Nanobody variants against an actinomycete pyridoxamine 5'-phosphate oxidase domain protein

The target was a pyridoxamine 5'-phosphate oxidase N-terminal domain-containing protein from Actinomycetes. Its site comprised a set of strands and their neighbouring loops, mixing nonpolar and charged side chains. All structures and binding effects described here were predicted by a model, and experiments might show otherwise.

Target sequence: MTGTDRARELLGRAPYVLLTTFRRDRTPVGTPVWVAPLGDGRIVLVTGATTGKVKRLRRDPQVLVAPCSARGRPHGRPVDARAVVLDEQDLPRVERALAAKYGWRFRAYGAVERLLERWGRPGHRVAVAVDVTG

Starting nanobody sequence: QVQLVESGGALVQPGGSLRLSCAASGRSISYSPMRWYRQAPGKEREWVAYIPRAGSTPLYEDSVKGRFTISRDDARNTVYLQMNSLKPEDTAVYYCAALVYDNGGYEDYWGQGTQVTVSS

Here is the predicted structure of the unmutated complex.
């Protein structure tokens, strides 16, 4: 088992992953996220389309990942990865992967988001795939 | 704690070359993403170059692409910035920064800088 394979396995099982994206000036910005393995060696997440992390990812797909606490404290050294925003068509598949891992917690999150959309808040989501590179 | 010390800054003529070093002590930087920044008098500090952990592609600010090369020597716990085809606009204090896993989190350590002057 390679070091990259071990990192993918650990990240796929972790309850939270700290996703570190970078501003234009390479200031690191860490955000705790839920992730799920997709079955092809990648891990995936769902996030708001207009969030800062998505804006940063569209500009620069090089990121760092590590397992973390719910508050975002990393549990180890950062792992290099490449993150890309997926096409809208991939969102249901990614949502199924997250539901398989988090169960009712993910379903409850989705229900709350749908309620917020009814209340006029935009709830447009995107799927992001993360490929560990080092 | 990590201490970063830059060196190699000098006065050079336009078109010249310099190699900056950023030596780390206290902890290994082999797992740390490393960056170079520069700050000219009266200007905001700007990012110059970024090198992830080994095996990944470095990134550069557009104005230095093709002229500057960032590299790392993890055995010496040191990061380098090779600067070629220097221009007066490259005159600045150059700083390195390391993102290090420390105290149960990521800490961003900075050196004190080294002066590069490119005189016409």
């Amino acid at each position: 088992m390679t070091g990259t394979d071990r990192a993918r396995e650990l990240l796929g099982r972790a309850p939270y992953v700290l996703l570190t994206t970078f501003r234009r000036d390479r200031t690191p910005v860490g955000t705790p996220v839920w992730v799920a393995p997709l079955g092809d060696g990648r891990i995936v997440l769902v996030t708001g389309a207009t969030t800062g992390k998505v804006k940063r990812l569209r500009r620069d797909p090089q990121v760092l990942v590590a397992p973390c606490s719910a508050r975002g404290r990393p549990h180890g050294r950062p792992v290099d990865a490449r993150a890309v925003v997926l096409d809208e068509q991939d969102l249901p598949r990614v949502e199924r992967a997250l539901a398989a891992k988090y169960g009712w917690r993910f379903r409850a999150y989705g229900a709350v988001e749908r309620l917020l959309e009814r209340w006029g808040r935009p709830g447009h989501r995107v799927a992001v795939a993360v490929d560990v590179t080092g | 704690q990590v201490q970063l010390v830059e060196s190699g800054g000098a006065l050079v003529q336009p078109g010249g070359s310099l190699r900056l070093s950023c030596a780390a002590s206290g902890r290994s930087i082999s797992y740390s993403p490393m960056r170079w920044y520069r700050q000219a008098p009266g200007k905001e500090r700007e990012w110059v170059a970024y090198i992830p952990r080994a095996g990944s592609t470095p990134l550069y600010e557009d104005s230095v692409k093709g002229r500057f090369t960032i590299s790392r020597d993890d055995a010496r716990n040191t990061v380098y910035l090779q600067m070629n085809s220097l221009k007066p606009e490259d005159t600045a204090v150059y700083y390195c920064a390391a993102l290090v896993y420390d105290n149960g989190g990521y800490e961003d350590y900075w050196g004190q800088g080294t002066q590069v002057t490119v005189s016409s």

Residues were numbered sequentially along each chain, not by an antibody scheme. In the starting complex, binder Y37, W47 and Y50 lay against target F22, D25 and R26, while binder P33 and L99 met target L64 and P28. Binder Y31, Y101 and Y106 faced the target loop from P74 to P78, and CDR2 also reached target Q62 and D80.

1. A54→S gave a higher predicted affinity than the starting design and became the running best. In CDR2, alanine had made no stable target contact, whereas serine grazed target D80. Nearby binder R53 exchanged its backbone hydrogen bond to D80 for a hydrogen bond to the backbone of target G134. A small polar side chain plausibly suited this acidic spot.

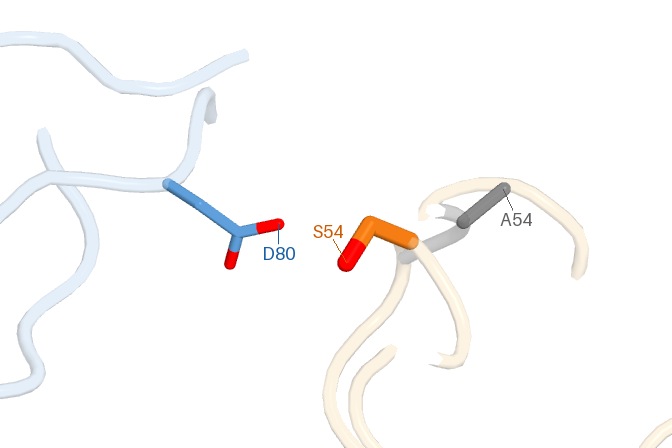
A54→S beside target D80, with the old side chain in gray, the new one in orange and the target in blue. Throughout, dashed lines are the polar contacts of just the one model drawn; some don't hold up in repeat predictions, and the text doesn't count them.

2. L59→N + L99→F + G105→R was expected to enhance affinity, and all three mutations were carried forward. In CDR2, N59 replaced leucine's glancing contacts with a hydrogen bond to target D60. In CDR3, the larger F99 kept the contact with target P28 and reached nonpolar L64, while position 105 still only brushed target P74. Binder Y101 also gained a hydrogen bond to the backbone of target G76. No single mutation could be credited.

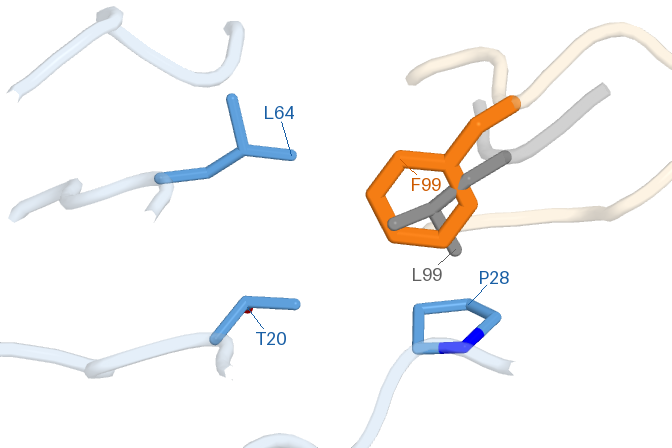
L99→F with target T20, P28 and L64.

3. With Y50→W, predicted affinity was lower than for the running best. This CDR2 tyrosine had rested against target F22 and R26; tryptophan kept R26 but traded F22 for Q62. Hydrogen bonds from binder T57 to target Q62 and from binder N59 to target D60 disappeared, suggesting that the bulkier ring displaced the adjoining part of CDR2.

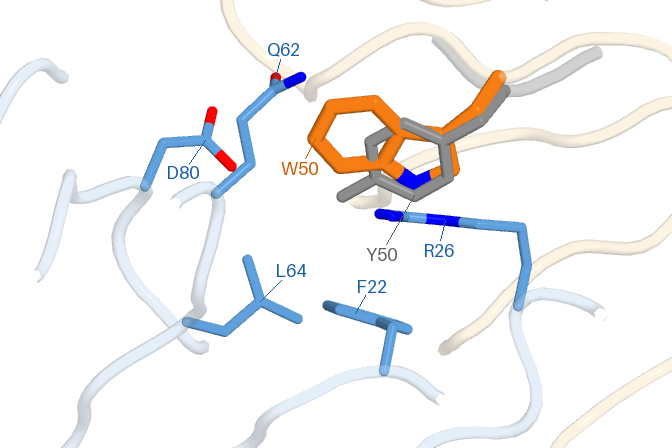
Y50→W among target F22, R26, Q62, L64 and D80.

4. Y31→Q was expected to reduce affinity sharply. Both side chains at this CDR1 position lay against target R77, so the contacts alone did not explain the loss. One possibility is that an aromatic face pairs with arginine's flat, charged group better than a flexible amide does.

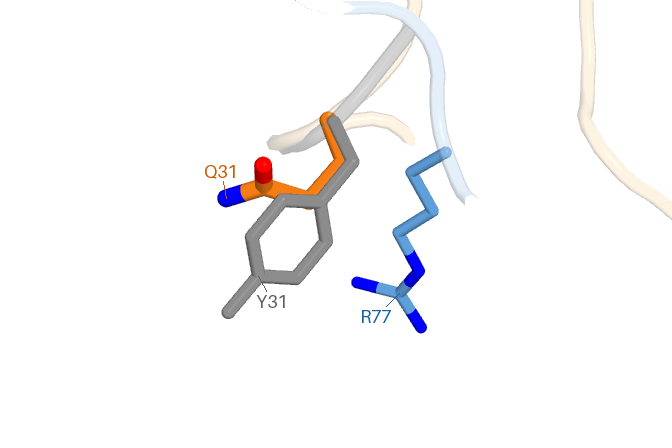
Y31→Q next to target R77.

5. Y106→F left predicted affinity far lower. Phenylalanine preserved this CDR3 residue's packing against target L18, P74 and P78 but lost the hydrogen bond to the backbone of target G76. Since the side chains differ only by a hydroxyl, that group probably helped fasten the ring to the target loop.

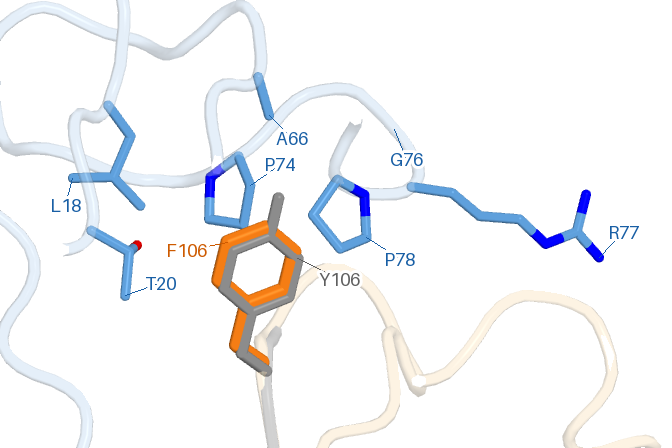
Y106→F with target L18, P74, G76, P78 and their neighbours.

6. For Y101→R, predicted affinity was much lower. The CDR3 tyrosine had lain along target P74, G76 and R77 and hydrogen-bonded to the G76 backbone. The candidate could not be placed reliably, leaving its contacts unknown. Losing the ring and bringing a positive charge near target R77 were both possible causes.

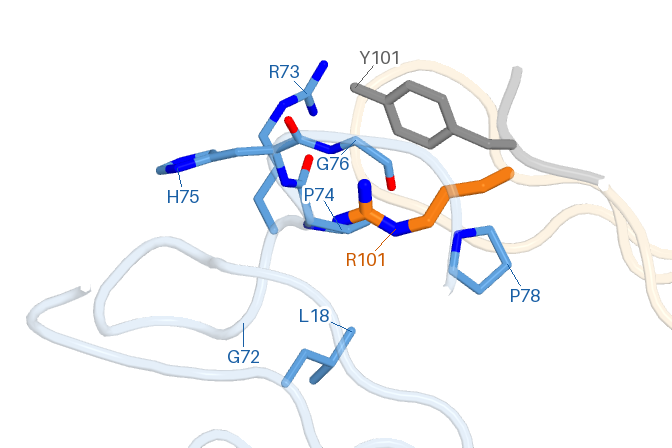
Y101→R overlaid on the earlier design's pose, near target R73, P74, H75 and G76.

7. Y31→R + Y50→F + Y106→H was expected to reduce affinity greatly. The mutations replaced tyrosines that had met target R77 (Y31), F22 and R26 (Y50), and L18, P74, G76 and P78 (Y106). No dependable binding geometry emerged, and the loss could not be divided among them.

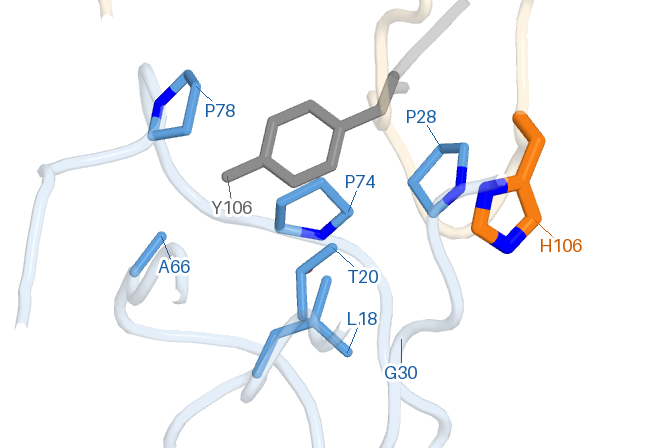
Y106→H superimposed on the earlier design's pose, with target residues including L18, P74 and P78.

8. N103→D left predicted affinity essentially unchanged and was not retained. The CDR3 asparagine had only skimmed target R73, and aspartate formed a hydrogen bond to it through its backbone. Such a bond needs no particular side chain, and the added negative charge produced no salt bridge.

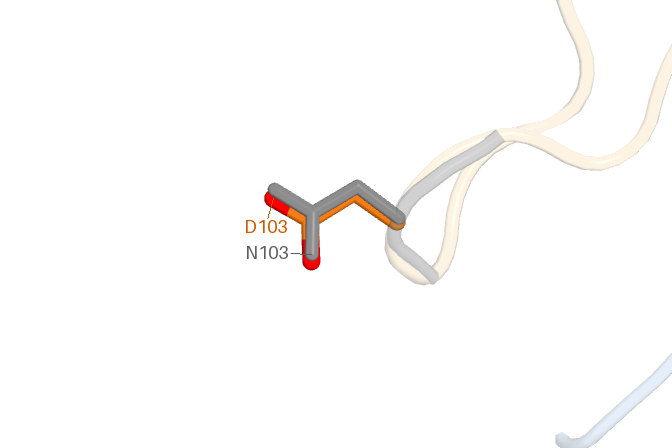
N103→D, with no target residue near enough to be drawn.

9. S54→H lowered predicted affinity. In the running best, the backbone of binder S54 was hydrogen-bonded to target D80, whereas histidine held no lasting target contact. The larger ring may have kept this part of CDR2 from approaching closely.

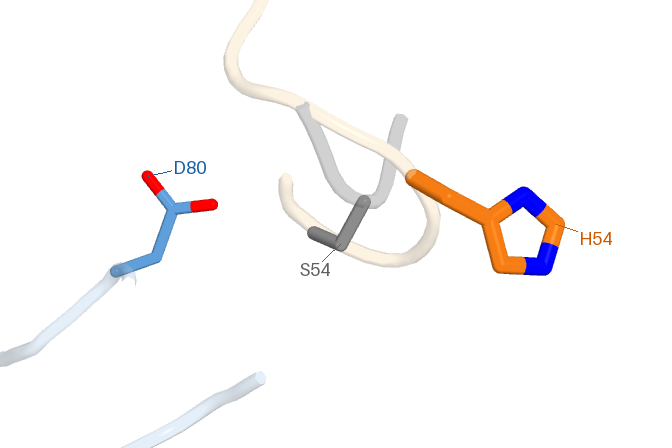
S54→H beside target D80.

10. With Y106→S, predicted affinity was far lower. The short serine only grazed target L18 and P74, giving up the P78 contact and the G76 hydrogen bond. Binder Y31 gained a hydrogen bond to target R77 and binder Y101 reached target T20 and A66, but binder Y37, T57 and N59 lost hydrogen bonds. The nanobody seemed to have shifted around the vacated space.

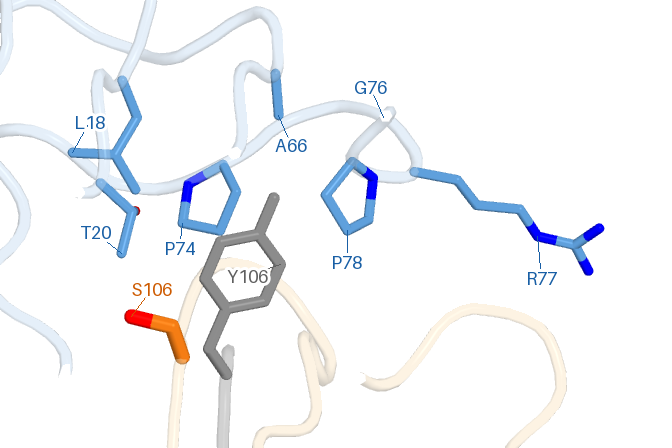
Y106→S among target L18, T20, A66, P74, G76, R77 and P78.

11. S54→K + R105→Q + Y106→Q was expected to reduce affinity by a wide margin. Binder S54 had bonded to target D80, R105 had brushed target P74, and Y106 had nestled between target L18 and the P74 loop. The new contacts were too uncertain to describe. Earlier results made position 106 a likely contributor, although this candidate did not isolate it.

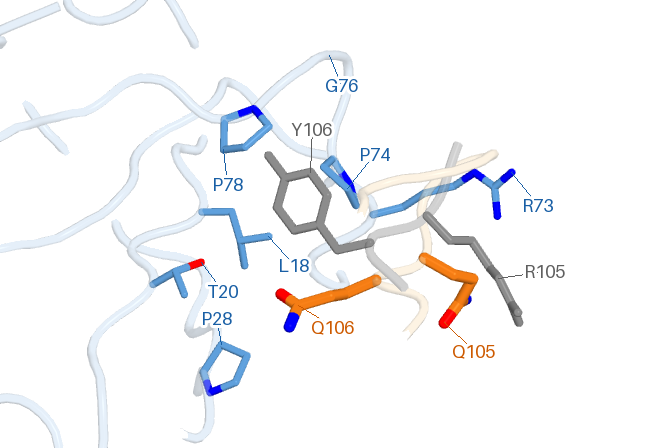
R105→Q + Y106→Q laid over the earlier design's pose, near target L18, R73, P74, G76 and P78.

12. P52→L + Y101→K + G104→K gave a much lower predicted affinity. Binder P52 had made only marginal contact with target Q62 and D80, as had binder G104 with target R73 and P74, whereas Y101 had lain closely along the target loop. No reliable placement was obtained. The result resembled that of Y101→R, but the other mutations may have contributed.

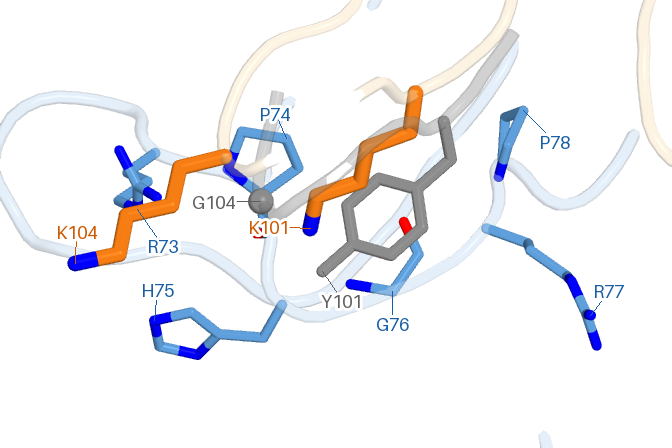
Y101→K + G104→K overlaid on the earlier design's pose, along target R73 to P78.

13. R53→G was expected to enhance affinity, and this candidate became the running best. The CDR2 arginine had formed hydrogen bonds with target D80 and G134, while glycine merely grazed D80. Binder Y106 gained packing against target R77, and binder R105 moved near the similarly charged target R73. These contacts did not readily explain the gain; glycine's flexibility or lack of bulk may have let CDR2 settle more comfortably.

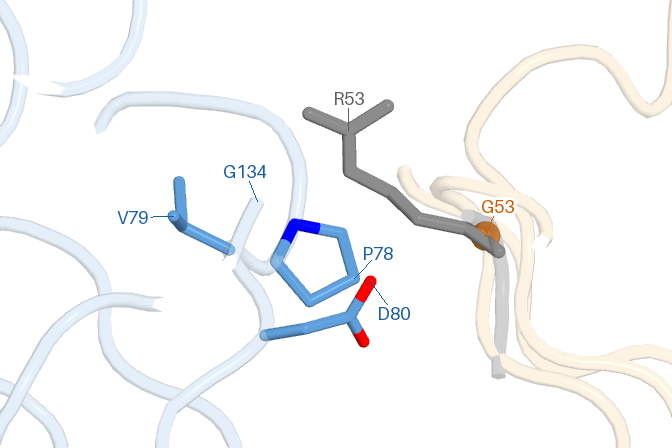
R53→G with target P78, V79, D80 and G134.

14. After G104→A, predicted affinity was about the same as for the new running best, so glycine stayed. Alanine turned a faint CDR3 contact with target R73 into packing, and binder R105 no longer sat close to that arginine. However, binder N103 lost the backbone hydrogen bond it had been making to R73. These changes may have cancelled out.

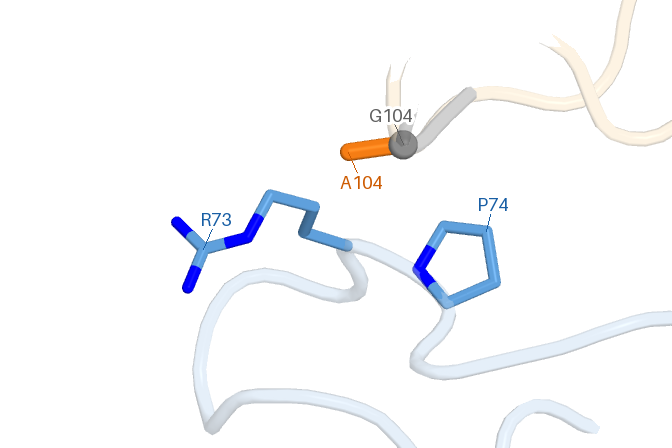
G104→A next to target R73 and P74.

15. P52→R was expected to reduce affinity. Proline had rested on target D80; arginine kept that contact and added packing and a hydrogen bond with target Q62. Yet binder T57 and N103 lost their backbone hydrogen bonds to target Q62 and R73, respectively. The long side chain may have competed with T57, or CDR2 may have missed proline's rigidity.

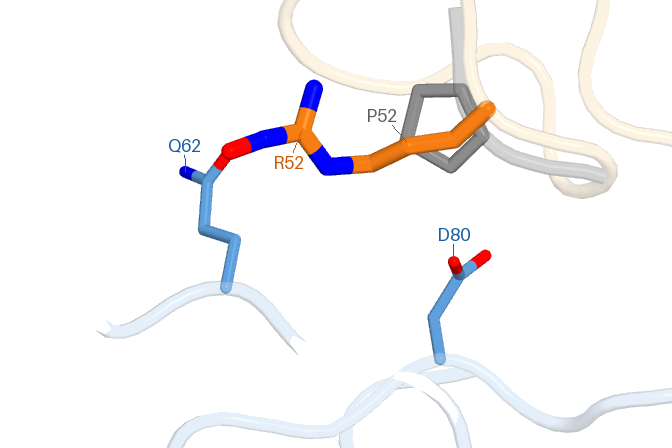
P52→R with target Q62 and D80.

16. With Y106→M, predicted affinity was lower. Methionine still lay against target P78 but gave up L18, P74, R77 and the hydrogen bond to G76. A flexible nonpolar chain apparently replaced tyrosine only in part. The contacts did not explain why the penalty was milder than for phenylalanine, which had been compared with an earlier running best.

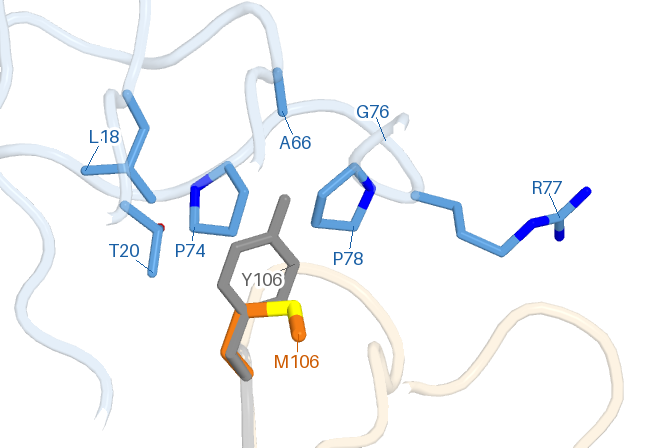
Y106→M near target L18, P74, G76, R77 and P78.

17. P52→L + G53→R + N103→S lowered predicted affinity steeply. Binder L52 stayed against target D80, R53 formed a salt bridge with D80 and a hydrogen bond to the target P78 backbone, and binder F99 reached target T20. Against this, S103 lost contact with target R73, and binder S54 and T57 lost their hydrogen bonds to target D80 and Q62. The new contacts apparently could not offset those losses, though no mutation could be singled out.

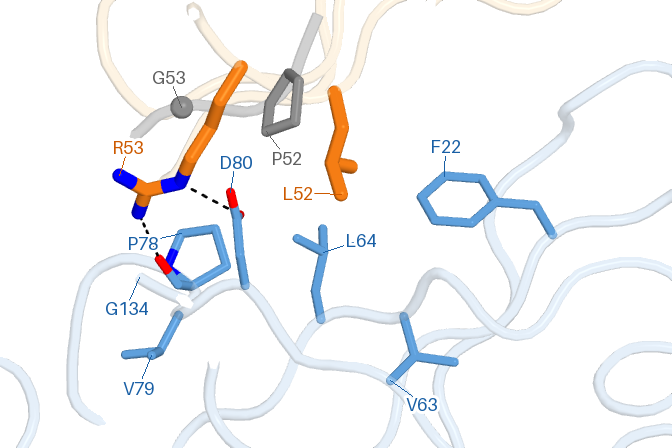
P52→L + G53→R with target residues including L64, P78, D80 and G134.

18. Y50→N was expected to reduce affinity severely. Asparagine still met target R26 but no longer reached F22, and binder R35 lost its packing against R26. Tryptophan had also lost F22, which suggested that tyrosine's size and shape suited it to touching both target residues.

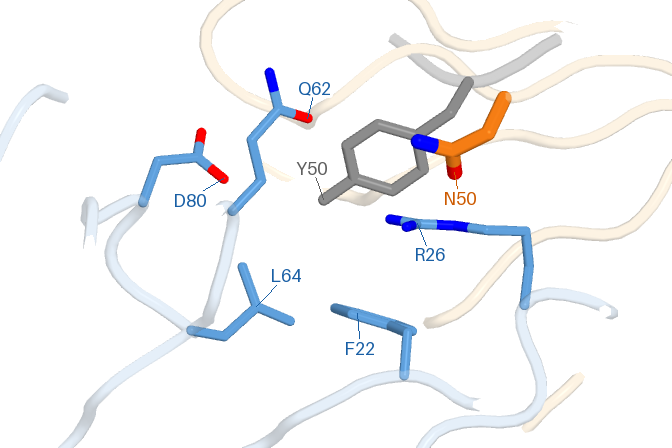
Y50→N among target F22, R26, Q62, L64 and D80.

Candidate 13 was the best overall, with a far higher predicted affinity than the starting design and a confidently modelled interface. It carried R53→G + A54→S + L59→N + L99→F + G105→R.

Final nanobody sequence: QVQLVESGGALVQPGGSLRLSCAASGRSISYSPMRWYRQAPGKEREWVAYIPGSGSTPNYEDSVKGRFTISRDDARNTVYLQMNSLKPEDTAVYYCAAFVYDNGRYEDYWGQGTQVTVSS

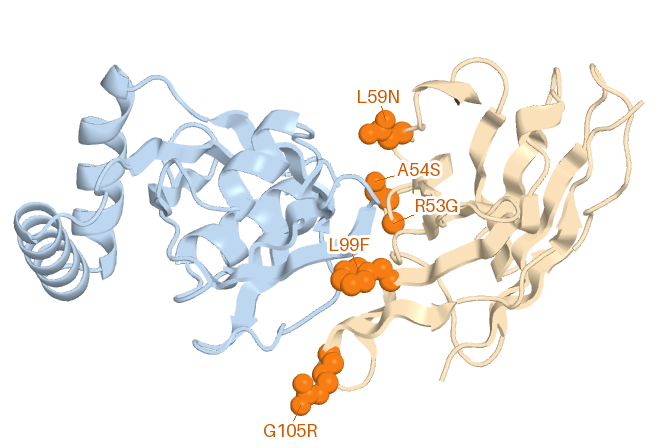
The whole final complex, with the target in pale blue, the binder in pale orange and side chains that differ from the start as orange spheres.

Against this target, the predictions favored an interface carried by binder tyrosines: Y31 against target R77, Y50 against target F22 and R26, and Y101 and Y106 along the target loop from P74 to P78. The last two combined packing with hydrogen bonds to the target backbone, and at 106 even phenylalanine fell far short. Binder F99 covered nonpolar target P28 and L64, although it was only tested together with N59 and R105. Binder P33, R35, Y37, W47 and T57 supplied further contacts but were never varied.

Near target D80, the predictions favored a compact CDR2, with proline at binder position 52, glycine at 53 and a hydrogen-bonding serine at 54. Binder positions 103 and 104 tolerated modest changes without benefit. The predictions disfavored replacing any of the four tyrosines or adding bulk at positions 52 to 54, even when a larger side chain offered a new hydrogen bond or salt bridge.